The target is 8-oxo-dGTP diphosphatase from Bacillota.

Target sequence: MLEVSAAILEQDGKILICQRSASKSCGLLWEFPGGKKEPHETIAQSLVRECQEELGITICKPVFFADVILPDKNLHLNFFKTAIQSGCLTRKEHAAFAWISPDEIGQYTFCPSDQQMLATVSLNALFQPYSSCQDKD

Starting nanobody, numbered sequentially like the target: QVQLVESGGGLVRTGGSLRLSCAASGSSIRKLPMKWYRQAPGLQREWIATIGLNNNIGYASSVEGRFTGSRENEETVYLYLNNLEPEDTAVYYCEVLDLTSFETYWGQGTQVTVSS

Modelled complex:
Amino acid sequence: MLEVSAAILEQDGKILICQRSASKSCGLLWEFPGGKKEPHETIAQSLVRECQEELGITICKPVFFADVILPDKNLHLNFFKTAIQSGCLTRKEHAAFAWISPDEIGQYTFCPSDQQMLATVSLNALFQPYSSCQDKD
Amino acid sequence: QVQLVESGGGLVRTGGSLRLSCAASGSSIRKLPMKWYRQAPGLQREWIATIGLNNNIGYASSVEGRFTGSRENEETVYLYLNNLEPEDTAVYYCEVLDLTSFETYWGQGTQVTVSS
């Protein structure tokens, strides 16, 4: 089963959502950013790498939040709560970014796997502040 | 049950224009982006455009500036093909994702032939 990581980045009571590039599967639908695990890395390591590659940021230690299993697609998606440790968001592969509050989430159409995760979790848990970032200074 | 019907293809001379349309039916596909692909003889299917609900449109670099997408409503999109060249000869398809089944649906395609 293909292992996929996805980041729920929290900042100031908002979470980051990303619009997929028009050319991709689920193009122009919204997602939590991430990607497929490579054979030689852990699922957490894959998320760190994907956030650097796709967003241009270094993330804090990811904390497992929820998962979605899609047997018909041979996919296992692993969602992690985290935050920006360093860097500035750079749009490299996504059509758009949005920092959203809890009252805004219903305004977006998500990819099916992301929507399935959202249907199984509480908004309170989803938007809970991330406070485990290590202080480098 | 999702059905997609492409139309508007035909024979046109180099430099000509066509308007393709794609109509979708089925309640599970409303309010979704709809995509255009093409397949020339002997080649793999090529993504051309994705037409969103809020005038959010993405184009492949090979057609940007010549092709223009538009949405008539939640179930119908157009693709305007301008300044056509022989290399634009292909069967043109539309595609939609069913959010309930997570399956992709394709139309039968419409043939575009560009003569010199």
């Amino acid at each position: 089963m293909l292992e996929v990581s996805a980041a729920i980045l929290e900042q100031d009571g908002k979470i980051l959502i990303c619009q997929r590039s028009a050319s991709k599967s689920c193009g122009l639908l919204w997602e939590f950013p991430g990607g497929k695990k490579e054979p030689h890395e852990t699922i957490a390591q894959s998320l760190v790498r994907e956030c650097q590659e796709e967003l241009g940021i270094t993330i804090c230690k990811p904390v497992f939040f929820a998962d979605v299993i899609l047997p018909d697609k041979n996919l296992h998606l692993n969602f992690f709560k985290t935050a920006i440790q360093s860097g500035c968001l750079t749009r490299k592969e996504h059509a758009a970014f949005a920092w959203i509050s809890p009252d805004e989430i219903g305004q977006y159409t998500f990819c099916p796997s992301d929507q399935q995760m959202l249907a199984t979790v509480s908004l309170n848990a989803l938007f809970q502040p991330y406070s485990s970032c290590q202080d480098k200074d | 049950q999702v059905q997609l019907v492409e139309s508007g293809g035909g024979l046109v001379r180099t430099g000509g224009s066509l308007r393709l349309s794609c109509a979708a039916s089925g309640s599970s596909i409303r309010k979704l982006p709809m995509k255009w692909y093409r397949q020339a003889p002997g080649l793999q299917r090529e993504w051309i455009a994705t037409i969103g609900l809020n005038n959010n449109i993405g184009y492949a670099s090979s057609v940007e500036g010549r092709f223009t997408g538009s949405r008539e409503n939640e179930e119908t999109v157009y693709l305007y093909l301008n300044n056509l060249e022989p290399e634009d000869t292909a069967v043109y398809y539309c595609e939609v994702l069913d959010l309930t089944s997570f399956e992709t649906y394709w139309g039968q395609g419409t043939q575009v032939t560009v003569s010199s």

All structures and outcomes here are computed rather than measured, with each change judged by how a model rates the predicted interface.

Problem: How does the starting nanobody respond to T50S and N56V, both in CDR2?

Solution: It is predicted to bind worse. Binder Thr50 hydrogen-bonds to the backbone of target Ala22 and packs against Ala22 and Leu28, while binder Asn56 hydrogen-bonds to target Gln19 and touches Leu28. The variant has no reliable pose, but serine's missing methyl or valine's inability to donate or accept a side-chain hydrogen bond could be responsible. The starting design stays.

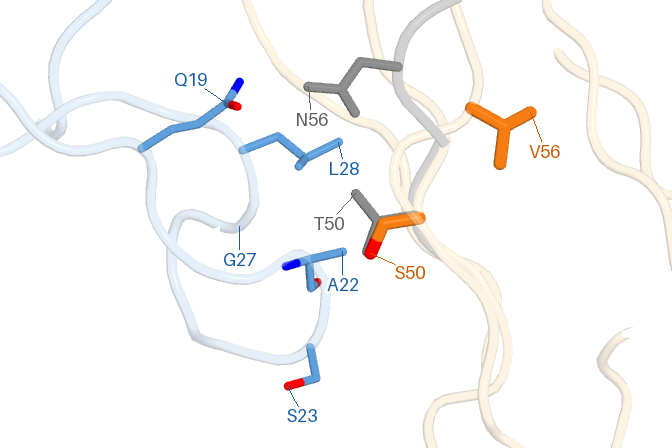
T50S and N56V overlaid on the earlier pose near target Gln19, Ala22 and Leu28, with old side chains gray, new ones orange and target residues blue. These views use one predicted model apiece and draw its polar contacts as dashes; the text follows the consensus of the predictions, so the two can differ.

Problem: What do L97I and L99F do in CDR3?

Solution: Predicted binding is weaker, and neither is kept. Both binder leucines rest against Pro112, in a target helix, and the model cannot place the variant with confidence. The new side chains are still hydrophobic, so shape may matter here too.

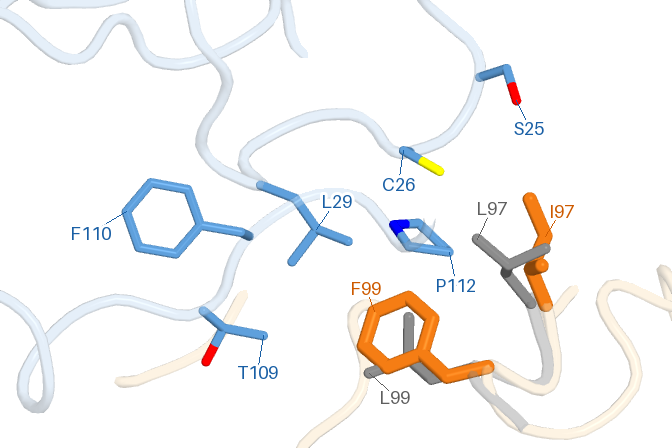
L97I and L99F near target Cys26, Leu29 and Pro112.

Problem: What follows from L53Q in CDR2 with F102D in CDR3?

Solution: The pair is expected to enhance affinity and gives the best design so far. Binder Leu53 has no consistent contact, whereas Gln53 hydrogen-bonds to target Thr109. Binder Asp102 trades phenylalanine's backbone hydrogen bond to target Lys73 for a salt bridge with that lysine, and still packs against Pro112. Either polar contact could explain the gain.

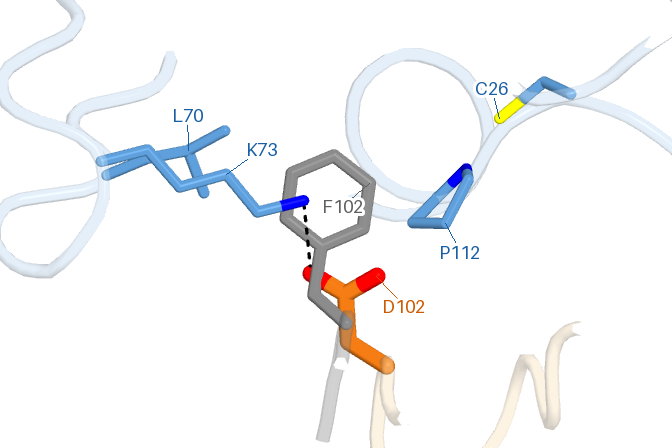
F102D near target Lys73 and Pro112.

Problem: How does this design fare with P33W in CDR1 and Q53A in CDR2?

Solution: It scores far below the best design so far, so both replacements are dropped. Binder Pro33 lies against Leu29 on a target strand, where tryptophan may be too bulky, and Ala53 cannot make glutamine's hydrogen bond to target Thr109. No dependable pose emerges to separate these explanations.

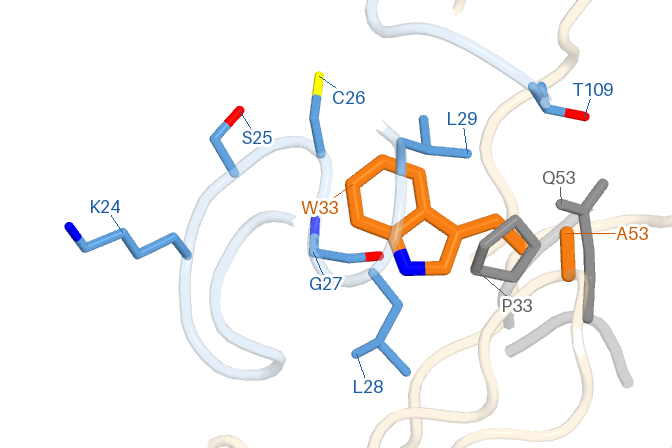
P33W and Q53A overlaid on the earlier pose near target Leu28, Leu29 and Thr109.

Problem: What happens with N56W in CDR2 and L99Y in CDR3?

Solution: Predicted binding is much weaker, and the pair is set aside. Binder Asn56 hydrogen-bonds to target Gln19, and binder Leu99 now touches both Leu29 and Pro112. Large aromatic rings may fit these sites poorly, though the variant's placement is too uncertain to tell.

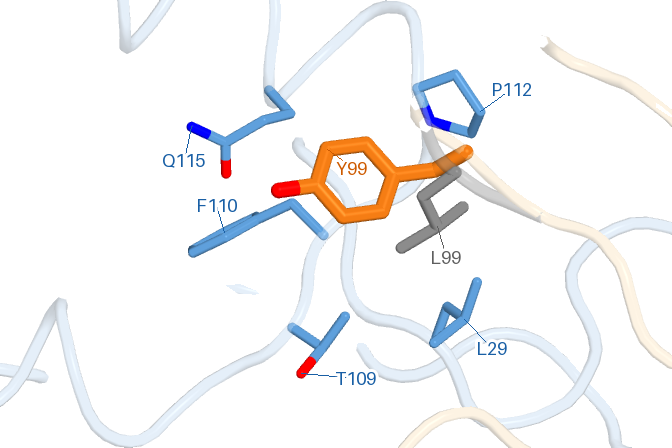
L99Y overlaid on the earlier pose near target Leu29 and Pro112.

Problem: What is the effect of K35I in CDR1 with T50F in CDR2?

Solution: The variant is far inferior by the score and is discarded, with no trustworthy pose. Binder Lys35 and Thr50 hydrogen-bond to the backbone of a target loop, at Lys24 and Ala22 respectively. Neither new side chain can do this, which probably leaves those backbone groups without partners.

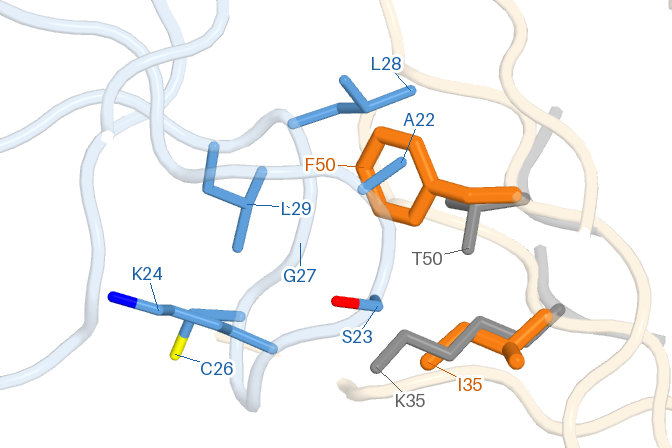
K35I and T50F overlaid on the earlier pose near target Ala22, Lys24 and Leu28.

Problem: Where do P33L in CDR1 and L99A in CDR3 lead?

Solution: The nanobody is predicted to bind far worse, so nothing carries forward. Binder Pro33 and Leu99 share target Leu29, and Leu99 also reaches Pro112. With no credible pose, the cause is an inference: leucine lacks proline's compact rigidity, and alanine offers little packing surface.

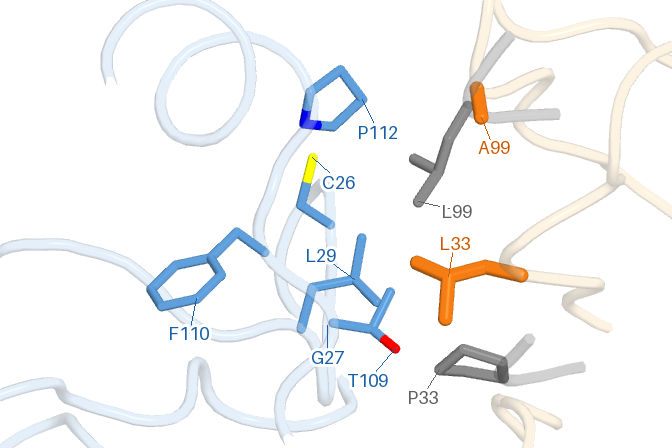
P33L and L99A near target Leu29 and Pro112.

Problem: How do N56E in CDR2 and D102R in CDR3 change the prediction?

Solution: This variant scores far above the best design so far and replaces it. Binder Glu56 keeps asparagine's hydrogen bond to target Gln19, though it loses the packing against Leu28. Binder Arg102 stays against Pro112 and moves the salt bridge from target Lys73 to Asp72. These adjacent, opposite charges offer a partner to either an acid or a base. The trial does not isolate which replacement matters more.

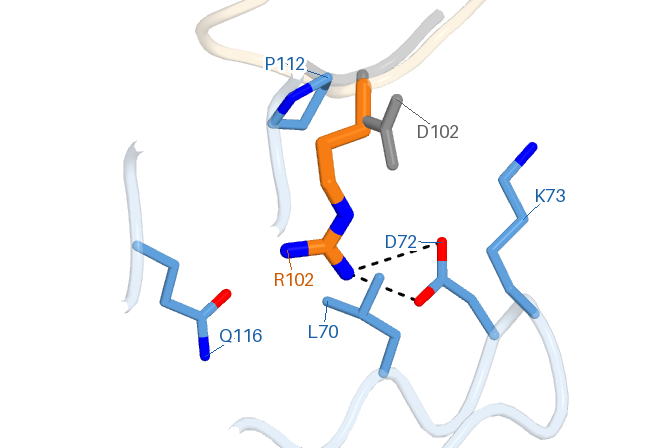
D102R near target Asp72, Lys73 and Pro112.

Problem: What comes of G58Q in CDR2 with R102Y in CDR3?

Solution: They are expected to reduce affinity sharply and are not kept. Binder Gly58 only grazes target Ala22, perhaps leaving little room for a side chain, and tyrosine cannot reproduce Arg102's salt bridge to target Asp72. The model finds no convincing arrangement for the variant.

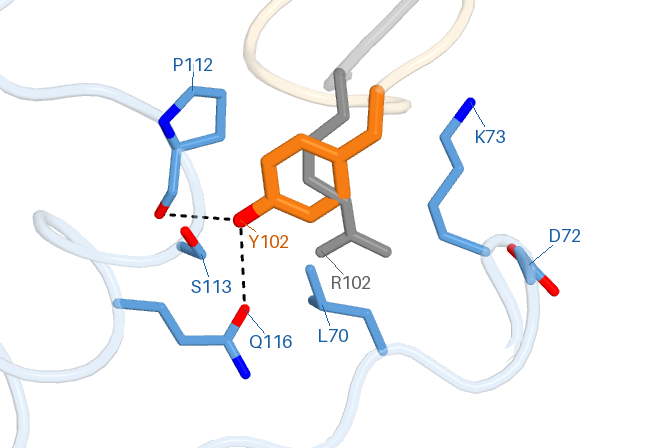
R102Y near target Asp72, Lys73 and Pro112.

Problem: How does the design respond to M34I in CDR1 and R102D in CDR3?

Solution: Predicted binding is stronger, and both are retained. Neither methionine nor isoleucine at binder position 34 contacts the target consistently, so any effect there is probably indirect. Binder Asp102 moves the salt bridge from target Asp72 back to Lys73 and still touches Pro112. Arginine is therefore dispensable, which hints that Glu56 drove the earlier gain, although Ile34 clouds the comparison.

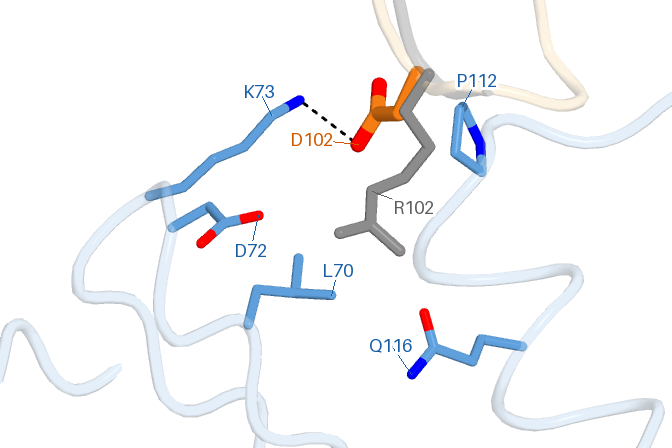
R102D near target Asp72, Lys73 and Pro112.

Problem: What results from P33V in CDR1 with L97N and L99M in CDR3?

Solution: The trio is far inferior by the score and is dropped. Binder Pro33 packs against target Leu29, Leu97 against Cys26 and Pro112, and Leu99 against Leu29 and Pro112. The variant's pose is unresolved, but reshaping all three and adding a polar asparagine plausibly disrupts this nonpolar patch.

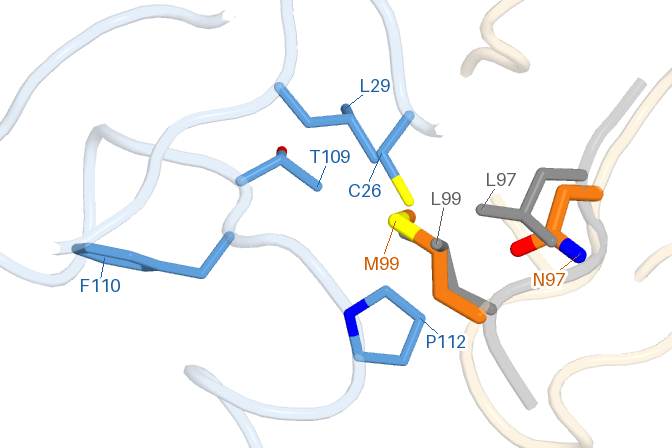
L97N and L99M near target Cys26, Leu29 and Pro112.

Problem: What do T50M and Q53S in CDR2 do alongside L97W in CDR3?

Solution: The variant is predicted to bind much worse and is not adopted. Methionine lacks the hydroxyl that binder Thr50 offers target Ala22, serine may be too short to reach Thr109, and tryptophan may crowd Cys26 and Pro112. Without a firm pose, no single cause stands out.

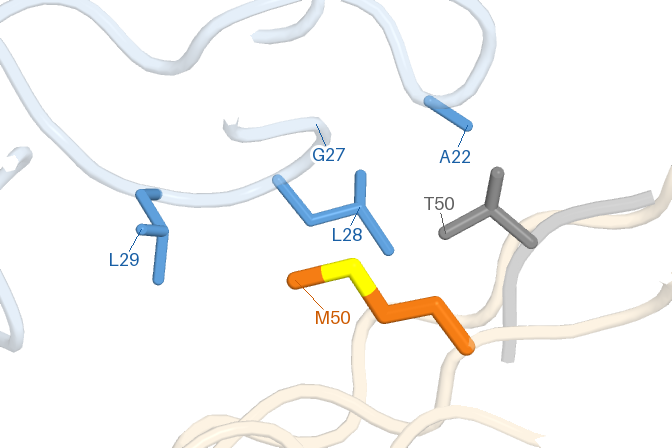
T50M near target Ala22, Leu28 and Leu29.

Problem: What is the outcome of L32S in CDR1, I57T in CDR2 and T104D in CDR3?

Solution: The variant is superior by the score and becomes the best design so far. None of the old residues touches the target consistently, and of the new ones only binder Thr57 brushes Leu28. Elsewhere, binder Gln53 loses its hydrogen bond to target Thr109, and Leu99 its contact with Leu29, so neither interaction appears essential. The contacts do not explain this gain.

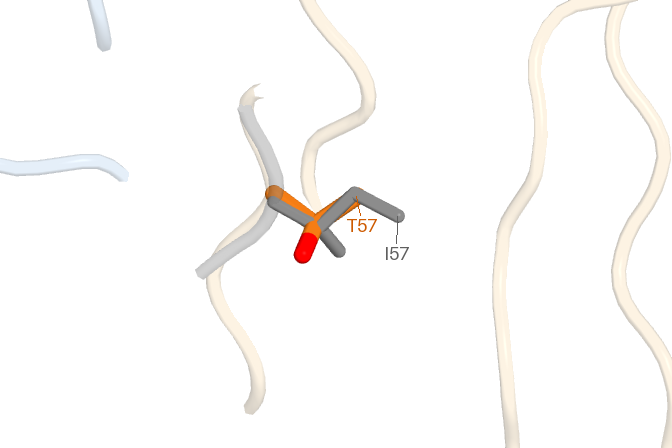
I57T, with no target residue close enough to be drawn.

Problem: How do P33A and K35S, both in CDR1, play out?

Solution: They are expected to reduce affinity greatly and are left behind. Alanine offers target Leu29 less surface than binder Pro33 does, and serine probably cannot reach the Lys24 backbone as binder Lys35 does. Both ideas remain tentative because the variant has no settled pose.

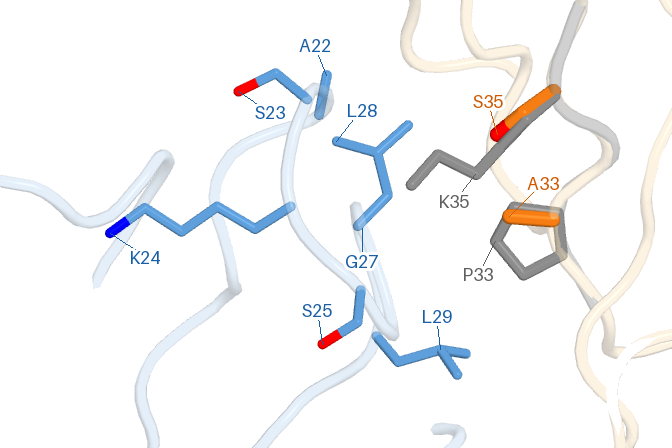
P33A and K35S overlaid on the earlier pose near target Lys24 and Leu29.

Problem: What happens with G52L and G58P in CDR2?

Solution: The variant scores far below the best design so far and is discarded. Binder Gly52 and Gly58 lightly touch target Leu28 and Ala22, respectively. The variant adopts a different pose, with Leu52 against target Leu123 and Pro58 against target Gly106. The original fit may depend on glycine's small size or flexibility.

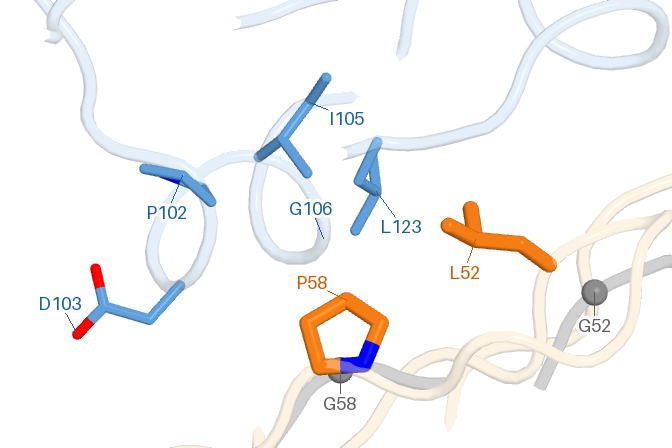
G52L and G58P near target Gly106 and Leu123, with the old binder overlaid on the new pose.

The best design overall carries L32S, M34I, L53Q, N56E, I57T, F102D and T104D. It is predicted to bind far better than the start, with a confidently modelled interface.

Final sequence: QVQLVESGGGLVRTGGSLRLSCAASGSSIRKSPIKWYRQAPGLQREWIATIGQNNETGYASSVEGRFTGSRENEETVYLYLNNLEPEDTAVYYCEVLDLTSDEDYWGQGTQVTVSS

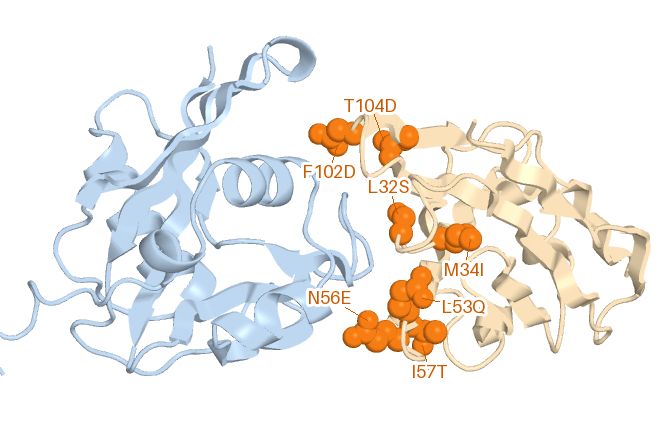
The final complex, with the target pale blue, the binder pale orange and side chains that differ from the start as orange spheres.

Against the target's loop from Ala22 to Lys24, the predictions favor backbone hydrogen bonds from binder Lys35 and Thr50, with framework Trp47 packing against Ala22 and Ser23. They favor closely fitting nonpolar contacts nearby: binder Thr50 on target Leu28, Pro33 on Leu29, and Leu97 and Leu99 on Pro112. Binder Lys31 adds packing against target Thr109.

At binder position 56, the predictions favor a hydrogen-bonding partner for target Gln19, with glutamate in the best design. At position 102 they favor a charged side chain beside target Asp72 and Lys73. Both aspartate and arginine appear in improved designs, although the final Asp102 packs against Lys73 and Pro112 without a salt bridge.

The predictions argue against replacing binder Pro33, Lys35, Thr50, Leu97 or Leu99, even conservatively, against hydrophobic residues at 56, and against side chains in place of Gly52 and Gly58. Because every trial combines replacements, these cautions apply more firmly to the combinations than to any single residue.